Mutating a nanobody against the lactose phosphotransferase system repressor

The target was the lactose phosphotransferase system repressor from Lactobacillales.

Target sequence: MIKNVRLNKIIDIVKLNGGNMTTSEIASTLGVSEVTIRRDLKELEAQGKIKREHGGATSIESPKRIEFSTDEKMLLNIDKKEIIGKKLGNLIPNNSTIFLGAGTTLLLSIPYLANKHLTFITNSYPAFQFLLKYDTRVILTAGELYKKTGEFLGKIAEKSFEDINIDYALCSTNGISENKVTTSNSQQGSLQSTAMSCSNKKIIVADTSKIGTLDVITFSTLDEFDLLVSDDDWNENIKRKYSRYIEIK

Starting nanobody, numbered sequentially rather than by an antibody scheme: QVQLQESGGGSVQPGGSLTLSCAASGYFFNLYIMGWFRQAPGKENEGVAAIIALDGNTTYADSVKGRFTISRDNAKDTVYLRMNSLKPEDTAIYYCASIDLAKIFSSKEYYWGQGTQVTVSS

In silico complex, binder last:
Amino acid sequence: MIKNVRLNKIIDIVKLNGGNMTTSEIASTLGVSEVTIRRDLKELEAQGKIKREHGGATSIESPKRIEFSTDEKMLLNIDKKEIIGKKLGNLIPNNSTIFLGAGTTLLLSIPYLANKHLTFITNSYPAFQFLLKYDTRVILTAGELYKKTGEFLGKIAEKSFEDINIDYALCSTNGISENKVTTSNSQQGSLQSTAMSCSNKKIIVADTSKIGTLDVITFSTLDEFDLLVSDDDWNENIKRKYSRYIEIK
Amino acid sequence: QVQLQESGGGSVQPGGSLTLSCAASGYFFNLYIMGWFRQAPGKENEGVAAIIALDGNTTYADSVKGRFTISRDNAKDTVYLRMNSLKPEDTAIYYCASIDLAKIFSSKEYYWGQGTQVTVSS
């Protein structure tokens, strides 16, 4: 192992192991002698890249002690998206064929769907990559990649639904106001509408932060869907208003 | 392997502005939460701002709300932190960090950049 590569590896493994490792642990991890590691640590300390403490090394940084707090995850509505995923896991029968739309809400639903023996059809490259981590049947649409959102869009992508029968279409939105279901881009709306046209049941997912907001393009209305799946953080009057348009779970 | 590279640090007078950049490589950018953390001398690291790369949803620490703006350019796999109305208390090493969205409920591991120094002094 080249010395410069070894020195950088020492910095990295100490960081990844909670910011502190003994000389023995470092030597064992890298497959080199403790004499070599002691010499390397002396050099790294002289460079100001590590501290030598307690018969080992301490990272100048403490990366594993810095995390997005549970509160920061909640502020990004991650807790609301997990609630939606759990509800979808309970609603979708095992062995179903589903369209999984793009967006963070549906992406974060995958852990609650992955062990149900589903066939997934998606236009989302992020969702496809996530699904590869599971033993699932996955069909990725063709089409031109829209790198901003990681979606395949356009007529080639829409043609991928020809001759496909879908039990449940799981669709996403950027905002729902009155009966309008909205998105930022007409091709995103067209793709989801195409998937819906091949589907027995149509589910729209949206956390409560999206209720009462509008994006540029209306691509559908709530009456085109069978169910809205959301989190539980509804204002009672607002939920009553929207329940007139659609069943809410 | 995920790699993060910060840039844009430097020295500025109180009331000044800086924009930090974090270029990401080695993964599909949309699968990550990206964040900025800082460590002032003698203090613990603290979260500054975070963004979900896929949808642009953001959060900020109370100490920086209204002064700092996090943004993304998914085409360039880059996250920005625009820092306005800088104060001496903002002096710190600023780190870009990321966590895989697919592992957010099961993993506590972050990928980190090397850090960039921001100094606010007369």

Every structure here, and every verdict on whether a mutation strengthened, weakened or preserved binding, came from computation rather than measurement.

The first mutant had isoleucine in place of Ala102 and asparagine in place of Lys103, both in the binder's CDR3. Ala102 had rested against the target's Phe130, while Lys103 had no stable contact. The prediction was that this mutant bound better, and it became the parent. In a shifted pose, Ile102 reached the target's Lys133 as well as Phe130, and Asn103 made no lasting contact. The larger hydrophobic side chain may have covered this helical surface more fully, though the mutations were made together.

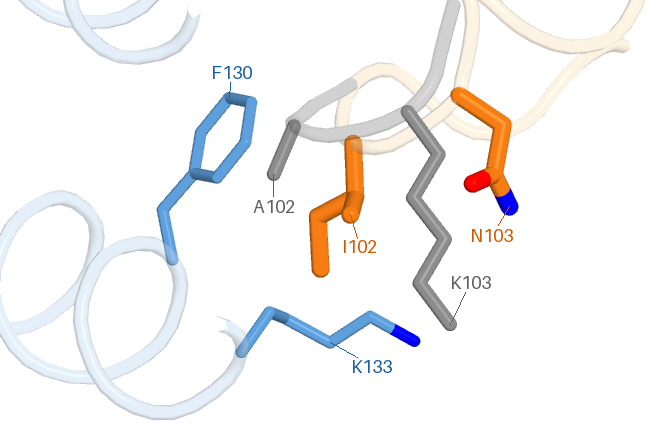
Isoleucine in place of Ala102 and asparagine in place of Lys103 near the target's Phe130 and Lys133, with old side chains gray, new ones orange and target residues blue. The close-ups each come from a single predicted structure, whose polar contacts are dashed; the text follows the consensus of the predictions, so the two can differ.

Next came lysine in place of Leu54, a CDR2 residue that lay against the target's Pro126. Introduced into the binder, it gave a severely compromised predicted affinity and was dropped. No reliable pose emerged. A charge was probably unwelcome against nonpolar proline, especially with the target's Lys147 and Lys148 nearby.

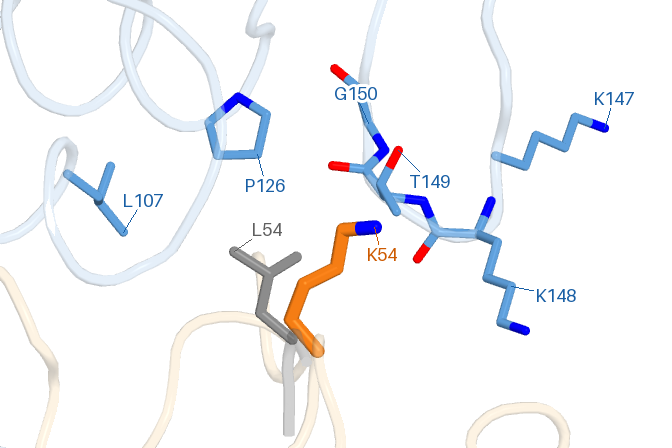
Lysine in place of Leu54, overlaid on the parent's pose, with the target's Leu107, Pro126 and Lys147 to Gly150.

Methionine in place of Phe29 altered a CDR1 residue with no consistent target contact. The mutant behaved in the model much like the parent, which was retained. Met29 also stayed off the target, but the pose moved. The binder's Asn103 gained a hydrogen bond to the target's Lys133, its Phe28 lost the target's Gln129, and its Arg72 approached the like charge of the target's Lys148. These changes may have canceled out.

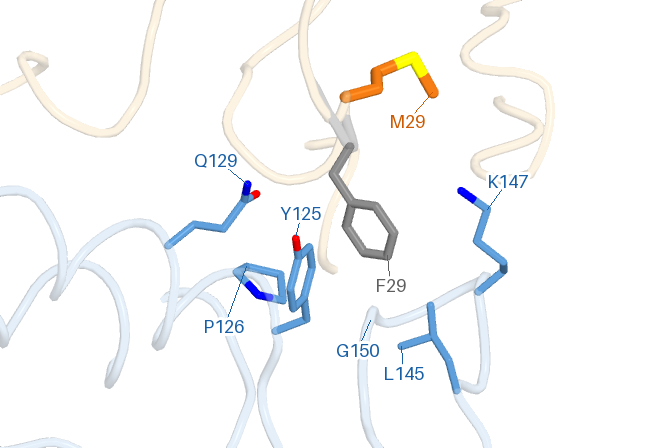
Methionine in place of Phe29, with target residues including Tyr125, Pro126 and Gln129.

Also in CDR1, leucine was tried in place of Ile33, which touched the target's Leu75 and Ile78. Predicted binding held roughly steady, and the parent stayed. The pose shifted, and Leu33 met the target's Phe68 and Leu76 instead, apparently trading one set of greasy neighbors for a comparable one.

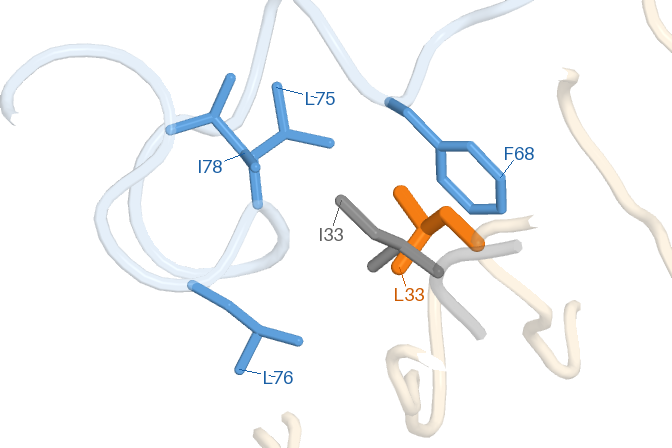
Leucine in place of Ile33, with the target's Phe68, Leu75, Leu76 and Ile78.

Asparagine in place of Ile99 changed a CDR3 residue that had no regular partner on the target. The modeled complex suggested that this loosened binding, so it was discarded. Asn99 only grazed the target's Phe68 in an altered pose. The contacts did not explain the loss, although isoleucine may have supported the loop from within.

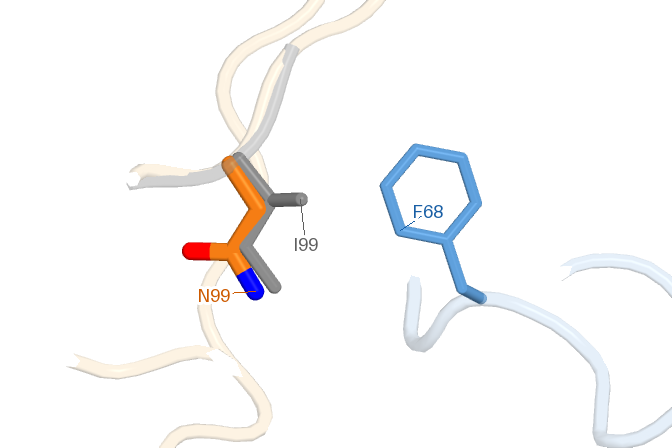
Asparagine in place of Ile99 near the target's Phe68, with the parent overlaid on the new pose.

The following mutant carried tyrosine in place of Asn30, a CDR1 residue without a settled target contact. This left the binder's predicted hold tighter, and the mutant became the parent. Tyr30 lay against the target's Pro126, Thr149 and Gly150 and hydrogen-bonded to the backbone of Lys147. Elsewhere, the binder's Asp62 gained a salt bridge to the target's Lys73. Tyrosine seemed to suit this spot by offering a flat ring for packing and a polar tip for the loop backbone.

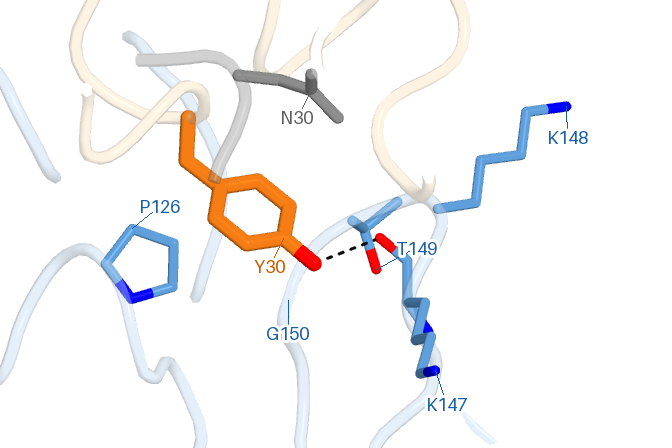
Tyrosine in place of Asn30, with the target's Pro126 and Lys147 to Gly150.

Phenylalanine was then put in place of Asp55 in CDR2, where the aspartate had hydrogen-bonded to the target's Thr104. By the prediction, this mutant bound far worse, and it was rejected. It could not be placed on the target with confidence. A bulky ring cannot replace that hydrogen bond and may also have crowded the site.

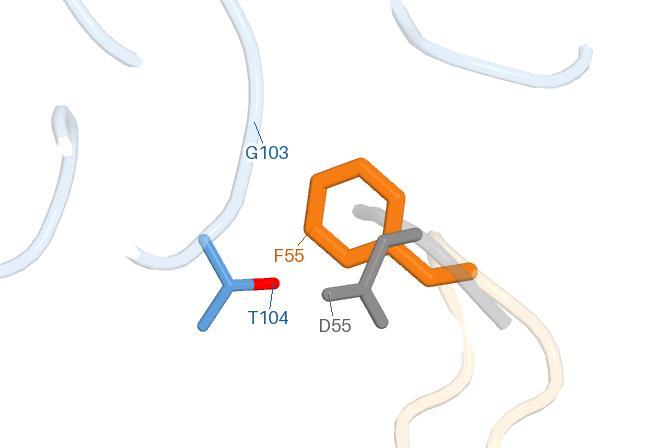
Phenylalanine in place of Asp55, with the target's Gly103 and Thr104.

Phenylalanine in place of Tyr30 removed the hydroxyl from the binder residue that touched the target's Pro126, Thr149 and Gly150 and bonded to the Lys147 backbone. The computed affinity was compromised, so tyrosine stayed. Phe30 kept those packing partners and added the target's Lys148, but the hydrogen bond was gone, and the binder's Leu54 lost the target's Thr149. With the ring still in position, the hydroxyl was the likely difference.

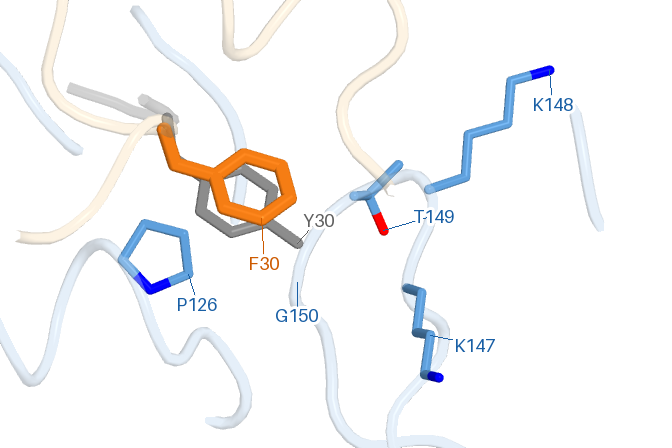
Phenylalanine in place of Tyr30, with the target's Pro126 and Lys147 to Gly150.

One mutant combined lysine in place of Phe28, glutamine in place of Tyr30 and aspartate in place of Tyr111. Phe28 in CDR1 had covered the target's Tyr125, Pro126 and Gln129, Tyr30 had held Pro126 and the stretch from Lys147 to Gly150, and Tyr111 in CDR3 had no persistent contact. It behaved as a weaker binder in the model and was set aside. Lys28 and Asp111 found no stable partner, and Gln30 merely brushed the target's Lys147. Losing both CDR1 rings probably mattered, though the blame could not be divided.

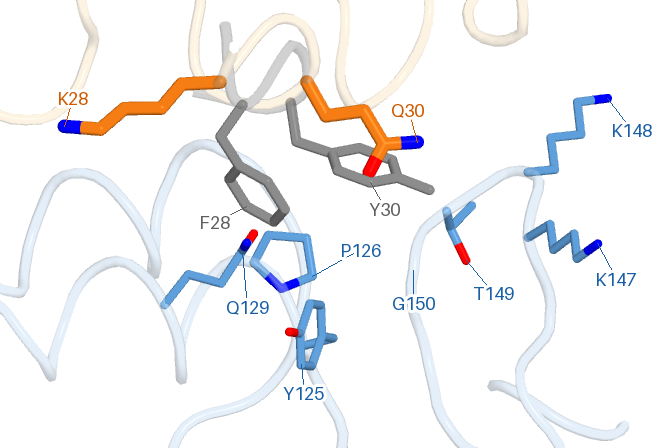
Glutamine in place of Tyr30 and lysine in place of Phe28, with target residues including Tyr125, Pro126, Gln129 and Lys147.

Another had methionine in place of Leu31 in CDR1, serine in place of Ile52 in CDR2 and aspartate in place of Glu109 in CDR3. Leu31 had touched the target's Leu107 and Pro126, Ile52 had leaned on its Thr104, and Glu109 had skimmed its Lys64. With these introduced, predicted binding was far looser, and the parent stood. In a shifted pose, Met31 kept only Pro126, Ser52 hydrogen-bonded to Thr104 and Asp109 made no firm contact. The binder's Leu54 and Asp55 gained contacts around Thr104, but its Phe28 left the target's Tyr125 and Pro126. The new interactions apparently could not repay the lost hydrophobic packing.

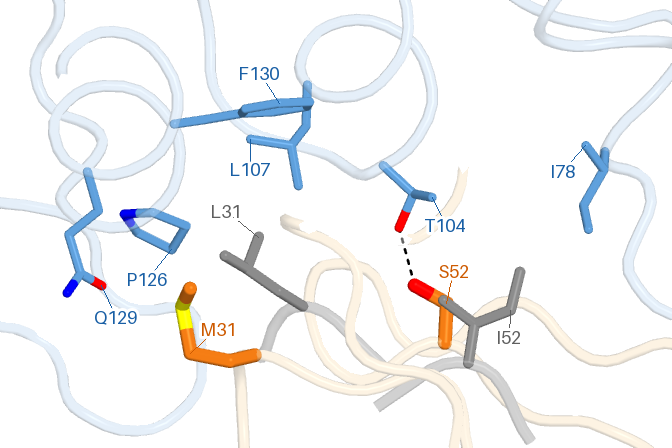
Methionine in place of Leu31 and serine in place of Ile52, with target residues including Thr104, Leu107 and Pro126.

In CDR3, leucine in place of Ile102 was paired with lysine in place of Asn103. Ile102 had contacted the target's Phe130 and Lys133, and in this parent Asn103 hydrogen-bonded to Lys133. The modeled complex suggested much looser binding, and neither mutation was kept. Leu102 touched the target's Leu107 and Phe130, and neither new residue engaged Lys133. In the binder's CDR1, Phe28 lost Pro126, Tyr30 lost its hydrogen bond and Leu31 lost Leu107. Leucine's different branching may have unsettled the neighboring loop, but this mutant could not separate that from the lysine's effect.

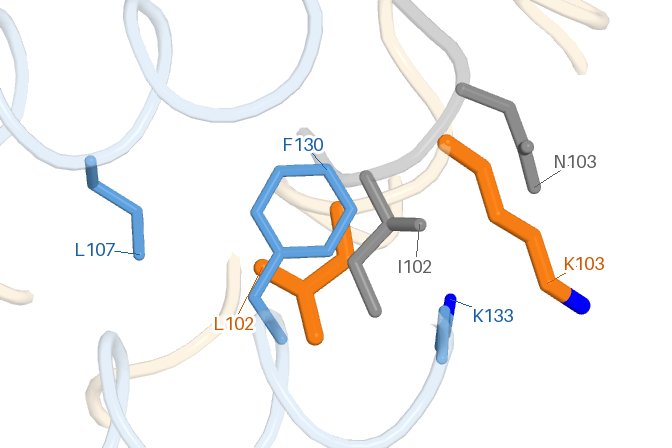
Leucine in place of Ile102 and lysine in place of Asn103, with the target's Leu107, Phe130 and Lys133.

The next mutant had leucine in place of Phe29, serine in place of Gly35 and arginine in place of Lys108. Neither of the two CDR1 residues had a steady hold on the target, while Lys108 in CDR3 lay against the target's Leu75. Together the mutations left the predicted grip tighter, and all were carried into the new parent. Arg108 kept Leu75 and added a salt bridge to the target's Asp79, while Leu29 and Ser35 remained out of contact. The pose shifted, bringing the binder's Ile33 and Ile52 onto the target's Met74 and its Leu54 onto Leu107, at the cost of contacts with Phe68 and Thr149. Both the salt bridge and the reseating were plausible contributors.

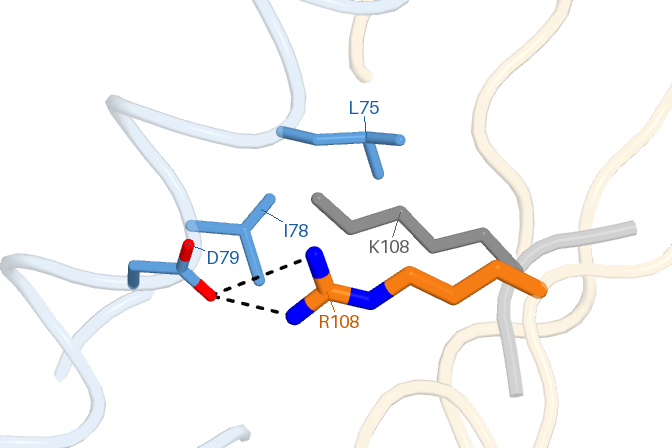
Arginine in place of Lys108, with the target's Leu75, Ile78 and Asp79.

Leucine in place of Asp55, serine in place of Thr58 and lysine in place of Arg108 were then combined. Asp55 had bonded to the target's Thr104, Thr58 in CDR2 had grazed its Met74, and Arg108 had engaged its Leu75 and Asp79. The forecast was far poorer binding, so the parent remained. Leu55 only brushed the target's Gly103, Thr104 and Thr149, Ser58 still grazed Met74, and Lys108 kept Leu75 without the salt bridge. The binder's Ser35 gained a hydrogen bond to the target's Asp71, but contacts with Thr70, Lys73 and Leu107 were lost. The result fitted the earlier sign that position 55 needed its polar group, without isolating it.

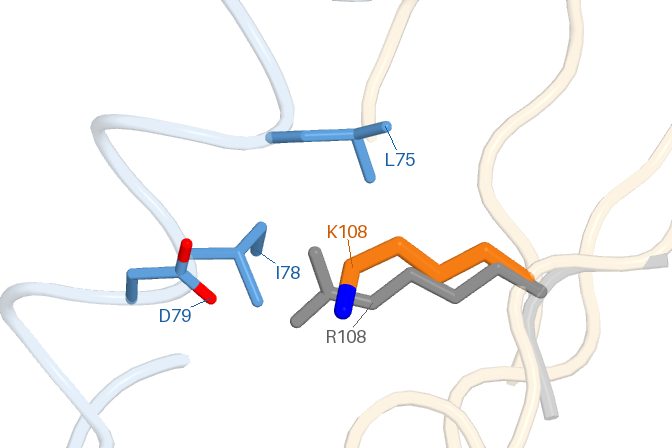
Lysine in place of Arg108, with the target's Leu75, Ile78 and Asp79.

A further mutant carried isoleucine in place of Phe28, proline in place of Ile52 and histidine in place of Tyr110. Phe28 had spanned the target's Tyr125, Pro126 and Gln129, Ile52 had touched its Met74 and Thr104, and Tyr110 in CDR3 had both packed against and hydrogen-bonded to its Asp71. The predicted affinity was badly compromised, and the mutant was dropped. Ile28 kept only Gln129, Pro52 only Met74, and His110 only the hydrogen bond. The binder's Asp55 gained contacts, including a salt bridge to the target's Lys210, but its Tyr60 and Asp62 let go of the target's Lys73. Each replacement covered less of the target, and the losses probably added up.

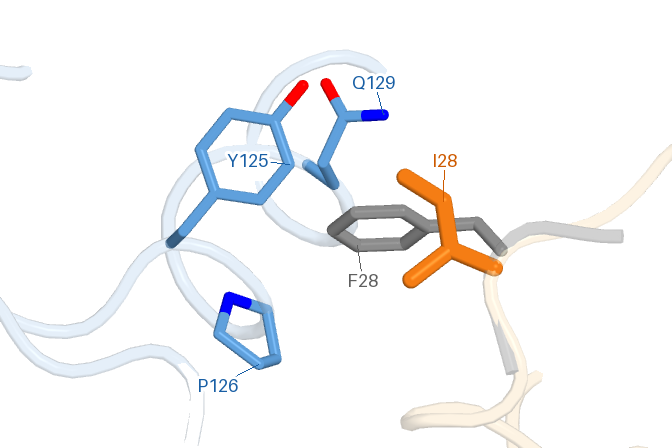
Isoleucine in place of Phe28, with the target's Tyr125, Pro126 and Gln129.

Lysine in place of Asn103 was also tried alone, in a parent where the asparagine had no dependable target contact. The mutant behaved as the parent's near equal in the model and was not adopted. Lys103 made no contact either. This pointed to position 102 as the likelier driver in both earlier paired mutants, although their parents differed from this one.

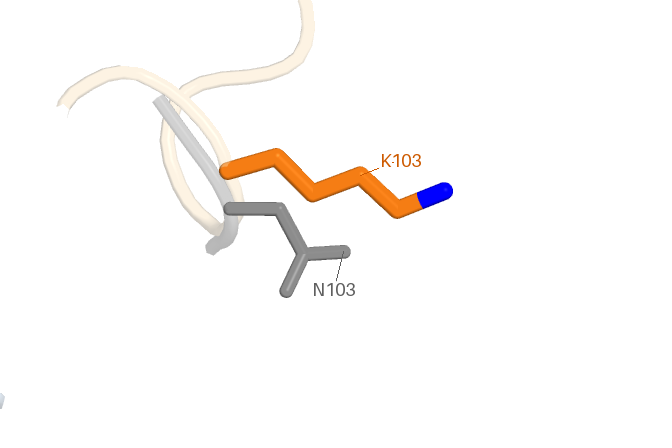
Lysine in place of Asn103, with no target residue close enough to draw.

Proline in place of Ala53 changed a CDR2 residue with no sustained target contact. Predicted binding stayed about level, and the parent was kept. Pro53 came only fleetingly near the target's Lys148, and the binder's Leu54 gained contact with the target's Thr104. The loop seemed to tolerate the rigid residue without profiting from it.

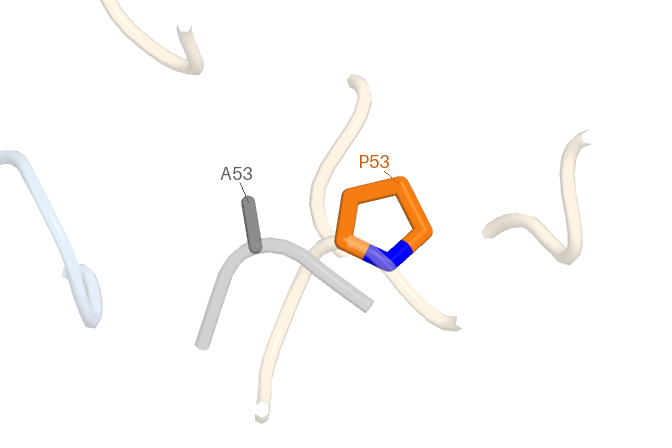
Proline in place of Ala53, with no target residue close enough to draw.

The best design overall was the parent carrying Leu29, Tyr30, Ser35, Ile102, Asn103 and Arg108. It was predicted to bind far better than the starting nanobody, with a confidently modeled interface.

Final sequence: QVQLQESGGGSVQPGGSLTLSCAASGYFLYLYIMSWFRQAPGKENEGVAAIIALDGNTTYADSVKGRFTISRDNAKDTVYLRMNSLKPEDTAIYYCASIDLINIFSSREYYWGQGTQVTVSS

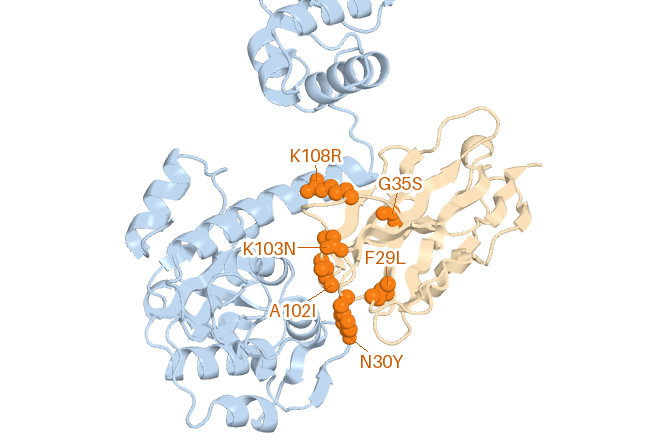
The whole final complex, with the target pale blue, the binder pale orange and side chains that differ from the start as orange spheres.

For this target, the predictions favored broad hydrophobic coverage of its helices. The binder's Phe28, Leu31 and Leu54 gathered around the target's Pro126, Ile102 met Phe130 and Lys133, and Ile33 and Ile52 met Met74. The binder's Leu101, Ile104 and Phe105 together covered the target's Ile78, Leu108 and Tyr112, though they were never varied.

The predictions also favored a few well-placed polar groups. The clearest were tyrosine at binder position 30, for the backbone of the target's Lys147, and aspartate at 55, for its Thr104. Arginine at 108, opposite the target's Asp79, had support only from combined mutations. The binder's Tyr110 and its stretch from Thr59 to Asp62 added polar contacts with the target's Thr70, Asp71 and Lys73.

The models argued against lysine at binder position 54, nonpolar side chains at 55, removal of the hydroxyl at 30 and asparagine at 99. Less directly, they argued against giving up the ring at 28 or the isoleucines at 52 and 102. Positions 29, 33, 53 and 103 tolerated the single mutations tried, with little predicted change in binding.